The starting design was an antibody Fv set against a bacterial HMA domain-containing protein, with its two chains meeting over one of the target's helices.

Target: MALKLKVPNIACEGCAETITESIHTMEPDAKVEVDVQAKTVTVESTASEESIKQSIVAAGYEIEGYQ

Starting design: VH: EVQLVESGGGLVQPDGSLRLSCAVSGYSIAYGLGLNWIRQAPGKGLEWVASVWLSGSAFYNPSVKGRITISRDDSKNTFYLQMNSLRAEDTAVYYCARRVGSYGGYRKEVWGQGTLVTVSS VL: DIQLTQSPSSLSASVGDRVTITCRASQSLYYPGSNFLNWYQQKPGKAPKLLIYAADKLESGVPSRFSGSGSGTDFTLTISSLQPEDFATYYCQQKLSYPLTFGQGTKVEIK

Modelled complex:
Amino acid sequence: MALKLKVPNIACEGCAETITESIHTMEPDAKVEVDVQAKTVTVESTASEESIKQSIVAAGYEIEGYQ
Amino acid sequence: EVQLVESGGGLVQPDGSLRLSCAVSGYSIAYGLGLNWIRQAPGKGLEWVASVWLSGSAFYNPSVKGRITISRDDSKNTFYLQMNSLRAEDTAVYYCARRVGSYGGYRKEVWGQGTLVTVSS
Amino acid sequence: DIQLTQSPSSLSASVGDRVTITCRASQSLYYPGSNFLNWYQQKPGKAPKLLIYAADKLESGVPSRFSGSGSGTDFTLTISSLQPEDFATYYCQQKLSYPLTFGQGTKVEIK
């Protein structure tokens, strides 16, 4: 199941690393793709959508919607 | 074990071209964060050259002003750095570096050993 | 562009000494959740090795005698008790904005 989220306050390489690390702390095997220009996070995982969103929010990032 | 191995360095004349490779083993480049290319001129400090993300988005140091293209080939698990119009100031050891994901809470950044590019006059 | 200035550019120290190295950024490296400043160690002929990320987080496998502190524009790398293998050059790096930049380096030499 692939989840694609708009995360508008992604701005930099450090942002992408932080988000990826937060998701991987919960789900180490998740496939995470961050697009810094598009400000999107794509996650393929068996984890729930809410768990993925909570990981992103816990890292300090906002979710504007789905892509 | 994740390893990055740079290759393709060597002696090249000014205005020449060279393609560097960063071959990745032990990990699929479809996972993890983007790849960075960093260079170090002899006796000097570290300078970031370029980054590429999984999406294909690429960013370049202004000092390489459109002379450098970073790319990837997922089927070969390899990243590339195409270098054109080479100048004496491009002489350096070129490293590739990639942060792999936090598998089991473990975080580790991996660097290659470097490949030397010498631009002789 | 964000410039990073390290102090000192070199130092001499003995095994067992406490060593501090500073990195000053030309603008704040804070962004929600973190300060995007890394510390690297490099020995002659070797690739750099990440020690500290996000200003104060220790990379896996790095000895606990290494620590990072600071926020905003002022950051410090501390080695609490210098060991023979710690004689190297240390670099700070910011990952807040492109172009990514490194400090000029600090060489730690045996006294």

Numbering is sequential along each chain, with binder residues labelled VH or VL and unlabelled ones belonging to the target. All structures and binding effects here come from computation, and none was measured.

The helix presented two carboxylates. Glu13 took hydrogen bonds from VH Asn36 and VL Tyr98, while Glu17 formed salt bridges with VH Arg99 and VL Lys95. On one side, CDR-H2 lay along Glu33 to Gln37; on the other, CDR-L1 covered the stretch around Cys12 and Cys15. This design was the first baseline.

The first variant was VL Y31F + L96Y + L100Y. VL Tyr31 had hydrogen-bonded to the Asn9 backbone and rested against Ala11, Cys15 and Tyr61, while VL Leu96 grazed Ala11 and Cys12, and VL Leu100 grazed Glu13. It ranked worse. No reliable pose emerged, so the lost hydroxyl and the added bulk both remained suspects.

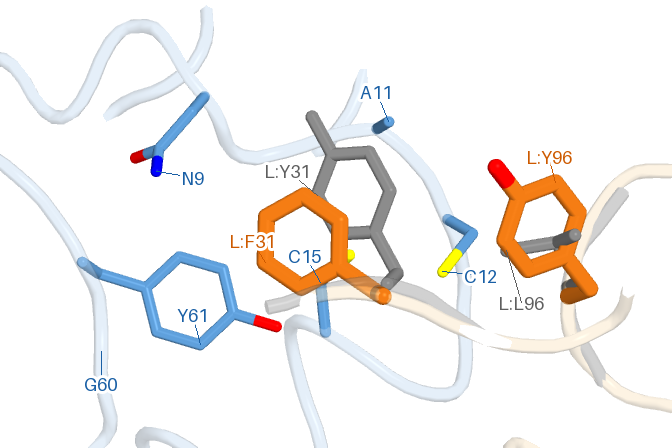
VL Y31F + L96Y laid onto the earlier pose near Asn9, Cys12 and Tyr61, with old side chains gray, new ones orange and target residues blue. Here and below, any dashes link polar atoms that lie close in one sampled model; the text follows the consensus of the predictions, so the two can differ.

VL Y31L changed that same tyrosine, the partner of Asn9, by itself. The edit was predicted to diminish binding, and the pose was uncertain. Leucine has neither the ring nor the hydroxyl, which suggests that at least one of them mattered.

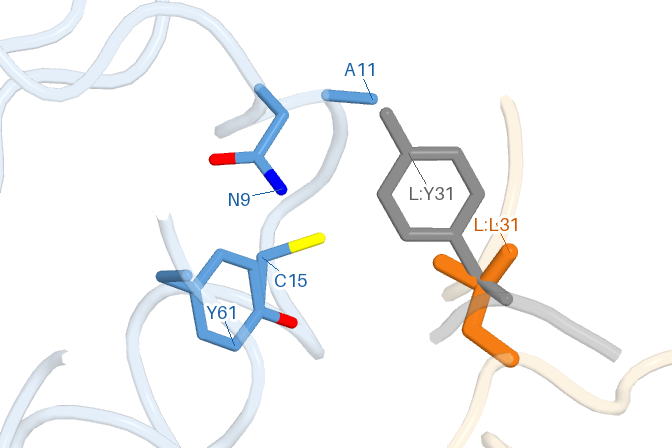
VL Y31L beside Asn9, Ala11, Cys15 and Tyr61.

Next came VH G32N with VL Y98D + L100R. VH Gly32 had brushed Val32, VL Tyr98 had bonded to Glu13, and VL Leu100 had just reached Glu13. The predicted effect was negative. There was no dependable pose, though replacing a donor to Glu13 with another carboxylate would plausibly cause repulsion.

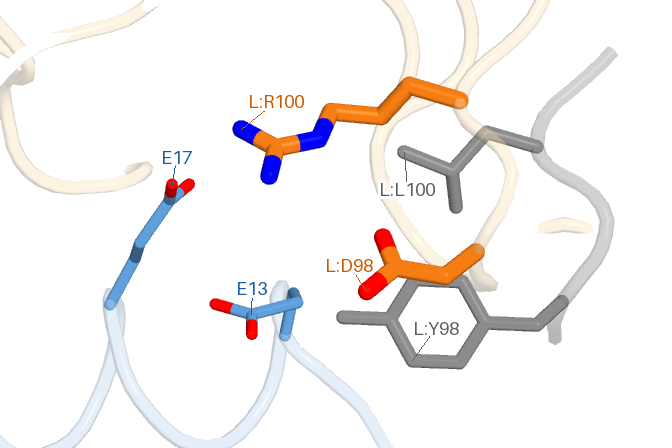
VL Y98D + L100R with Glu13 and Glu17.

VH A58Y enlarged an alanine that had only skimmed Gln37. The ranking was essentially unchanged and the baseline stayed. The model could not place this variant reliably, leaving the ring's role unknown.

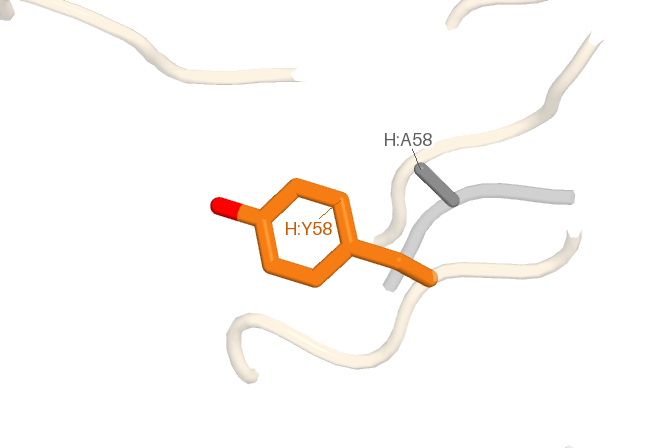
VH A58Y, with no target residue near enough to draw.

In VH L33G + W53Y with VL L96F, the old VH Leu33 had lain against Ala16, Glu17 and Thr20, VH Trp53 against Glu13, Ala16 and Val36, and VL Leu96 at the edge of Ala11 and Cys12. The combination was expected to reduce affinity. No firm pose was found, but glycine may have left the helix poorly covered.

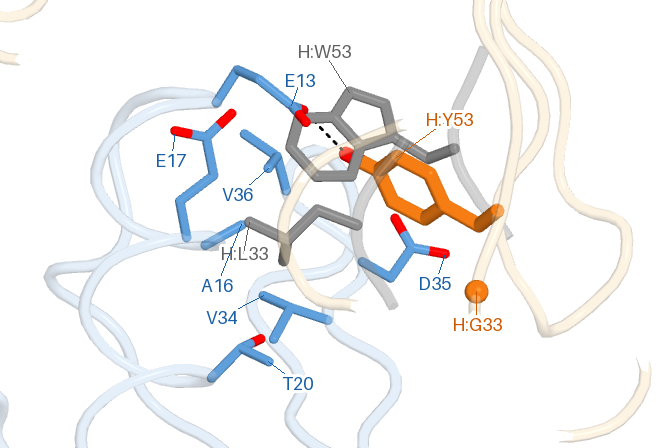
VH W53Y + L33G near Glu13, Ala16, Glu17, Thr20 and Val36.

VL G33R put a side chain on a CDR-L1 glycine that had scarcely met Ala59. It was predicted to boost binding greatly and became the baseline. The arginine hydrogen-bonded to the Ala58 backbone and lay against Gly60. This is the C-terminal end of a helix, where exposed carbonyls suit a positively charged donor, a likely reason for the gain.

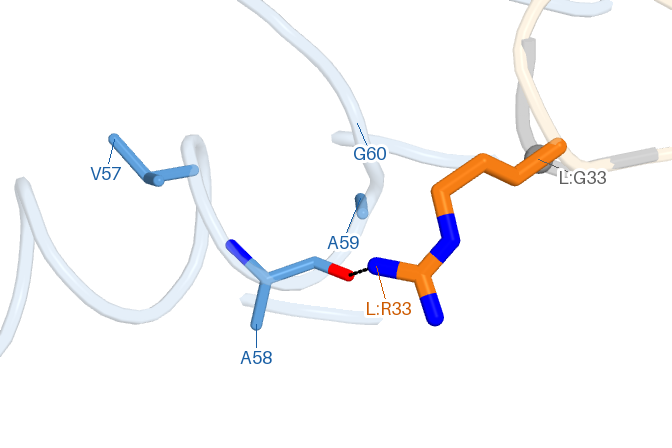
VL G33R beside Val57, Ala58, Ala59 and Gly60.

VH L33Q + G34A + W53F + L54P followed. In the baseline, VH Leu33 contacted Glu17 and Thr20, VH Gly34 had no stable partner, VH Trp53 covered Glu13, Ala16 and Val36, and VH Leu54 met Glu33. The variant ranked better, and all four edits were carried forward.

VH Gln33 stayed against Glu17 and hydrogen-bonded to Thr20, and VH Ala34 reached Glu13. VH Phe53 kept Glu13 and Val36, while VH Pro54 largely let go of Glu33. Nearby, VH Ala58 gained a backbone hydrogen bond to Gln37 and VH Phe59 reached Val36. An amide may suit this polar helix face, and the smaller ring may have let CDR-H2 settle, but no edit can be credited alone.

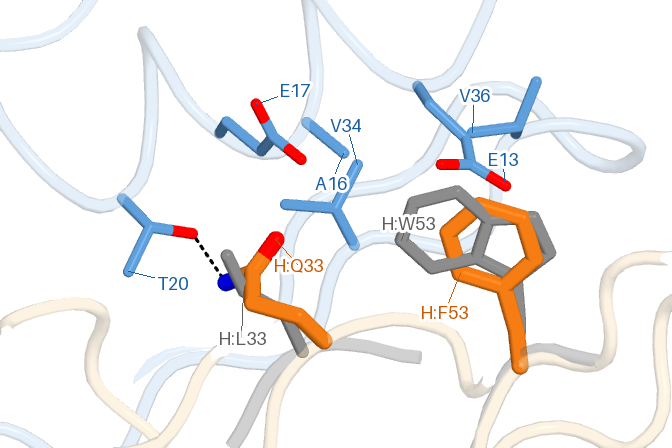
VH W53F + L33Q near Glu13, Glu17, Thr20 and Val36.

The next variant was VH G32W + S51H + F59T + G104T. VH Gly32 had been just within reach of Val32, VH Ser51 bonded to Glu13, VH Phe59 covered Val36 and Gln37, and VH Gly104 had no regular contact. The predicted effect was negative. The tryptophan spread over Lys31, Val32, Glu33 and Thr42 and the histidine kept the Glu13 bond, but neither threonine held the target. VH Gln33 and VH Ala34 lost their helix contacts, so the new surface apparently did not repay the losses.

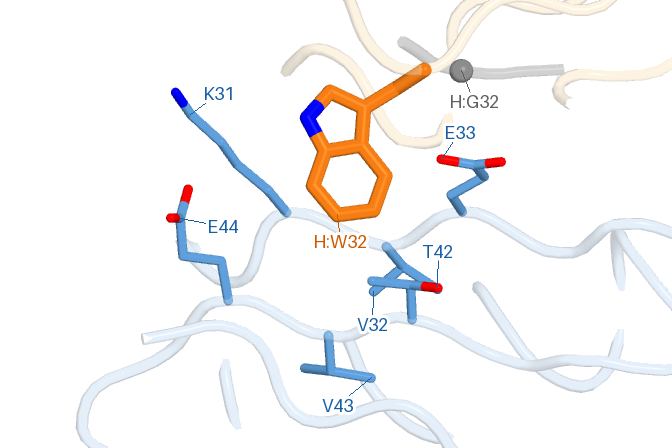
VH G32W near Lys31, Val32, Glu33 and Thr42, with the old binder laid onto the new pose.

VH Y31I was combined with VL P32E + F36Y. VH Tyr31 had grazed Lys31, VL Pro32 sat on Gly60 and Tyr61, and VL Phe36 on Gly14, Cys15 and Thr18. This ranked far worse. The isoleucine met Lys31, the glutamate bonded to Asn9 and the new tyrosine to Tyr61, but the salt bridge from VL Lys57 to Glu21 disappeared, as did VL Tyr98's packing against Glu13. Polar groups may be costly on this largely nonpolar patch, even when they find partners.

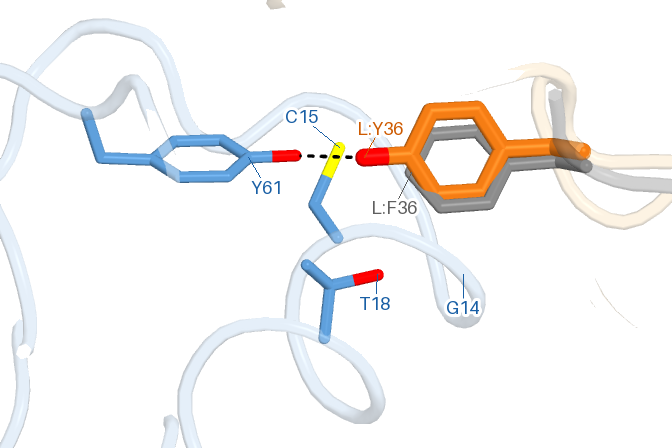
VL F36Y among Gly14, Cys15, Thr18 and Tyr61.

VH G105Y replaced a CDR-H3 glycine at the margin of His24. Predicted binding stayed about level, and the edit was not kept. The ring found no lasting contact and probably lay outside the interface.

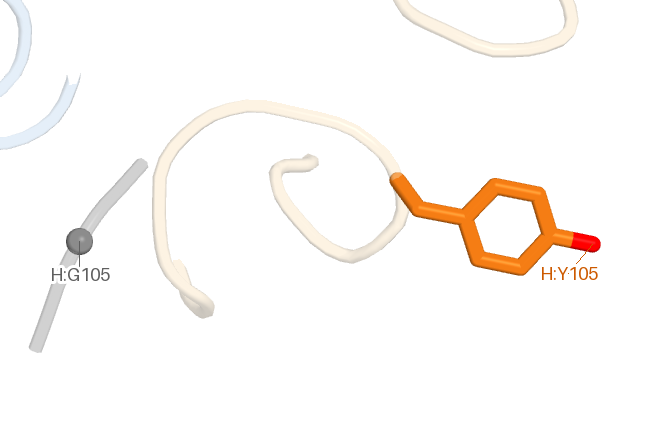
VH G105Y, with the old binder laid onto the new pose and no target residue close enough to draw.

Another variant joined VH S51D + A58M + G105S to VL Y98V. VH Ser51 had bonded to Glu13, VH Ala58 to Gln37 through the backbone, VH Gly105 had brushed His24, and VL Tyr98 lay on Cys12 and Glu13. It was expected to reduce affinity sharply. The pose shifted, with the aspartate close to Glu17 and the methionine off the target, although the serine reached Glu21 and the valine still engaged Glu13. Repulsion between carboxylates is a likely contributor.

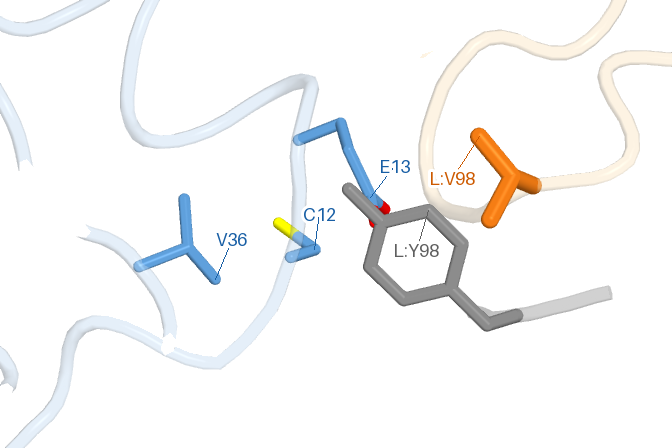
VL Y98V near Cys12, Glu13 and Val36.

VH A34G + S102M + Y106D was tried with VL Y31F. VH Ala34 had contacted Glu13, VH Ser102 had skimmed His24, VH Tyr106 had no consistent partner, and VL Tyr31 bonded to Asn9. A large loss of binding was predicted, with no trustworthy pose. The cause cannot be isolated, but this fits the earlier losses on replacing VL Tyr31.

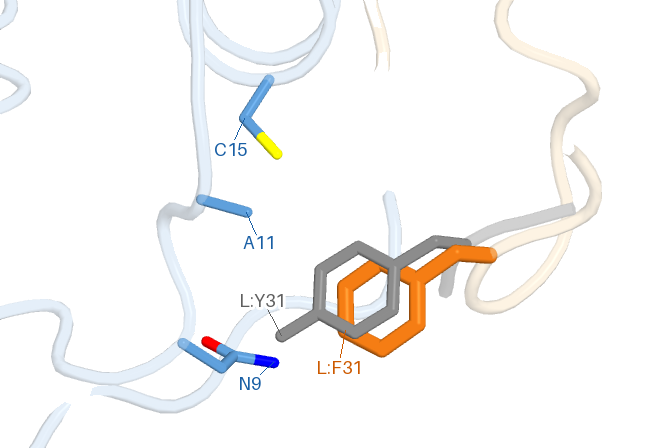
VL Y31F laid onto the earlier pose beside Asn9, Ala11 and Cys15.

VH A58L altered the alanine whose backbone bonded to Gln37. It ranked about the same, so the baseline stood. The bond survived, and VH Tyr103 gained a backbone bond to Val32. As with tyrosine here, a larger side chain seemed to add little.

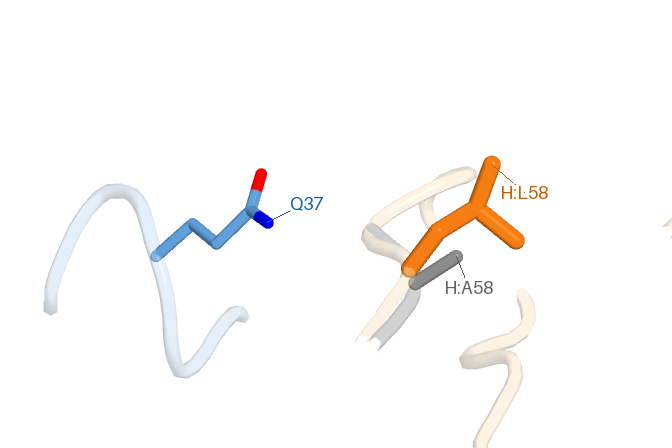
VH A58L beside Gln37.

VH S57T added a methyl group to a serine that hydrogen-bonded to Asp35 and lay against Gln37. The edit was predicted to diminish binding. Threonine still met Gln37 but lost the Asp35 bond, and the contacts from VH Ser55 to Asp35, VH Ala58 to Gln37 and VH Ala34 to Glu13 lapsed too. The branched side chain probably disturbed a closely fitted loop.

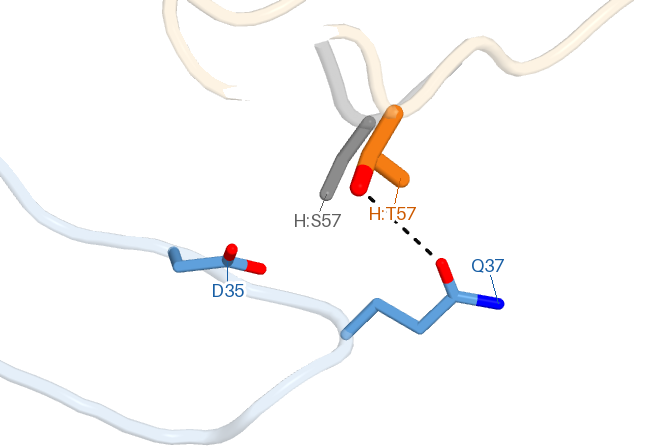
VH S57T with Asp35 and Gln37.

VH S57Y then came with VL P32W + R33I + K95N. VH Ser57 had held Asp35, VL Pro32 covered Gly60 and Tyr61, and VL Arg33 bonded to Ala58. VL Lys95 had formed salt bridges with Glu13 and Glu17 and a backbone bond with Gly14. The predicted effect was strongly negative. No credible pose resulted, perhaps because several anchors, including two positive charges, went at once.

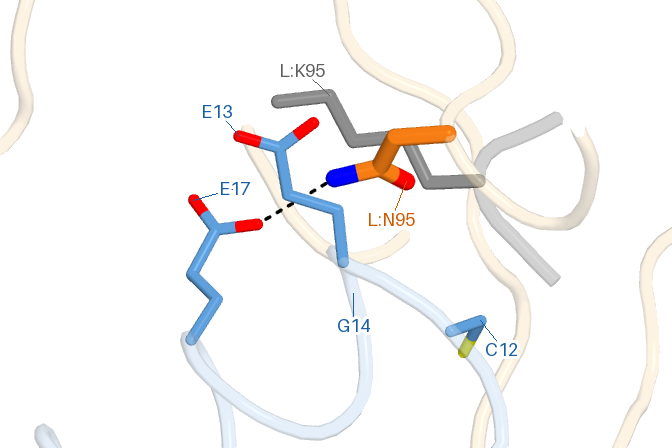
VL K95N near Cys12, Glu13, Gly14 and Glu17.

In VH Y103T + G105N with VL L96W, the old VH Tyr103 had rested on Asp29, while VH Gly105 lightly met His24 and VL Leu96 grazed Ala11 and Cys12. The variant ranked worse. The threonine only brushed Pro28 and the asparagine found no partner. The tryptophan settled against Ala11 and Cys12, but VL Tyr31 lost its packing on Asn9 and VL Tyr98 on Cys12, possibly through crowding.

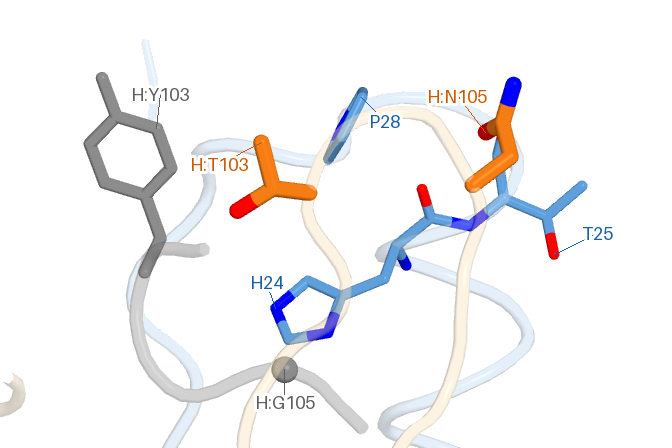
VH Y103T + G105N near His24, Thr25 and Pro28, with the old binder laid onto the new pose.

VH S102G + R107S with VL L96A trimmed three side chains. VH Ser102 had only marginal contact with His24, VH Arg107 with Glu21, and VL Leu96 with Ala11 and Cys12. The set was expected to enhance affinity and became the baseline. Neither new VH residue held the target, and the alanine just reached Cys12. VL Phe36 gained packing on Cys12 and VL Lys95 on Glu13, while VH Gln33 lost its Thr20 bond and VH Ala34 its Glu13 contact. Less bulk may have let VL seat more closely, though the contacts do not clearly explain the gain.

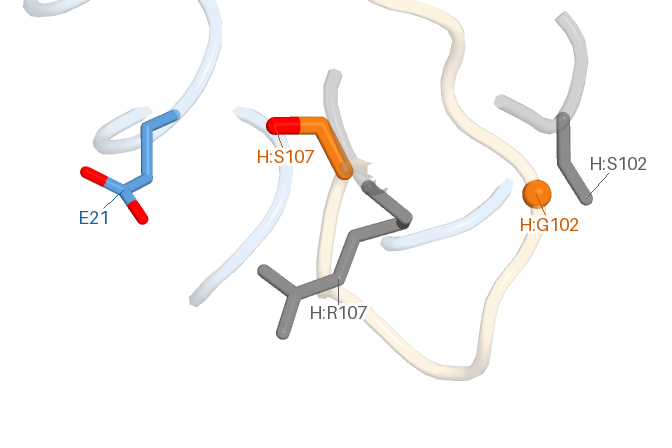
VH R107S + S102G with Glu21.

That design was the best overall, ranking far better than the start with a confidently predicted interface. It carried VH L33Q + G34A + W53F + L54P + S102G + R107S and VL G33R + L96A.

Final design: VH: EVQLVESGGGLVQPDGSLRLSCAVSGYSIAYGQALNWIRQAPGKGLEWVASVFPSGSAFYNPSVKGRITISRDDSKNTFYLQMNSLRAEDTAVYYCARRVGGYGGYSKEVWGQGTLVTVSS VL: DIQLTQSPSSLSASVGDRVTITCRASQSLYYPRSNFLNWYQQKPGKAPKLLIYAADKLESGVPSRFSGSGSGTDFTLTISSLQPEDFATYYCQQKASYPLTFGQGTKVEIK

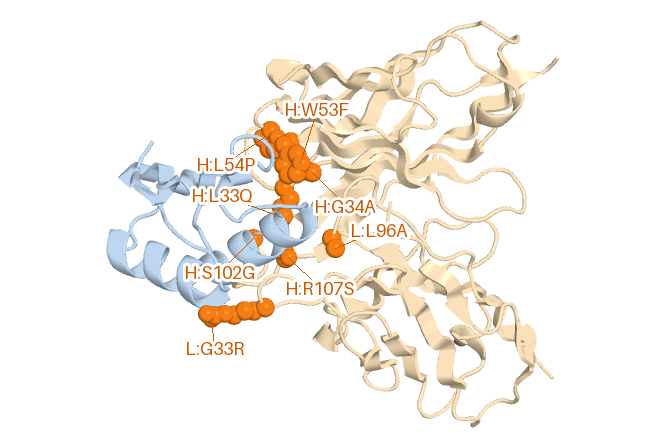
The whole final complex, with the target pale blue, the binder pale orange and side chains that differ from the start as orange spheres.

The predictions favor donors and positive charge facing this target's acidic helix: VH Asn36, VH Ser51 and VL Tyr98 at Glu13, VL Lys95 at Glu17, and VL Lys57 at Glu21. In CDR-L1 they favor tyrosine at VL 31 for the Asn9 backbone and arginine at VL 33 for the Ala58 backbone, the clearest single gain. Between these, the best design kept nonpolar VL Pro32 and VL Phe36 over Tyr61 and the cysteines. Across the interface, the predictions favor an unbranched serine at VH 57 for Asp35, with phenylalanines at VH 53 and VH 59 covering Val36.

On the less certain evidence of combined edits, they argue against new carboxylates near Glu13 and Glu17 and against aromatic bulk at VL 96. Larger side chains at VH 58 or VH 105 brought no predicted benefit.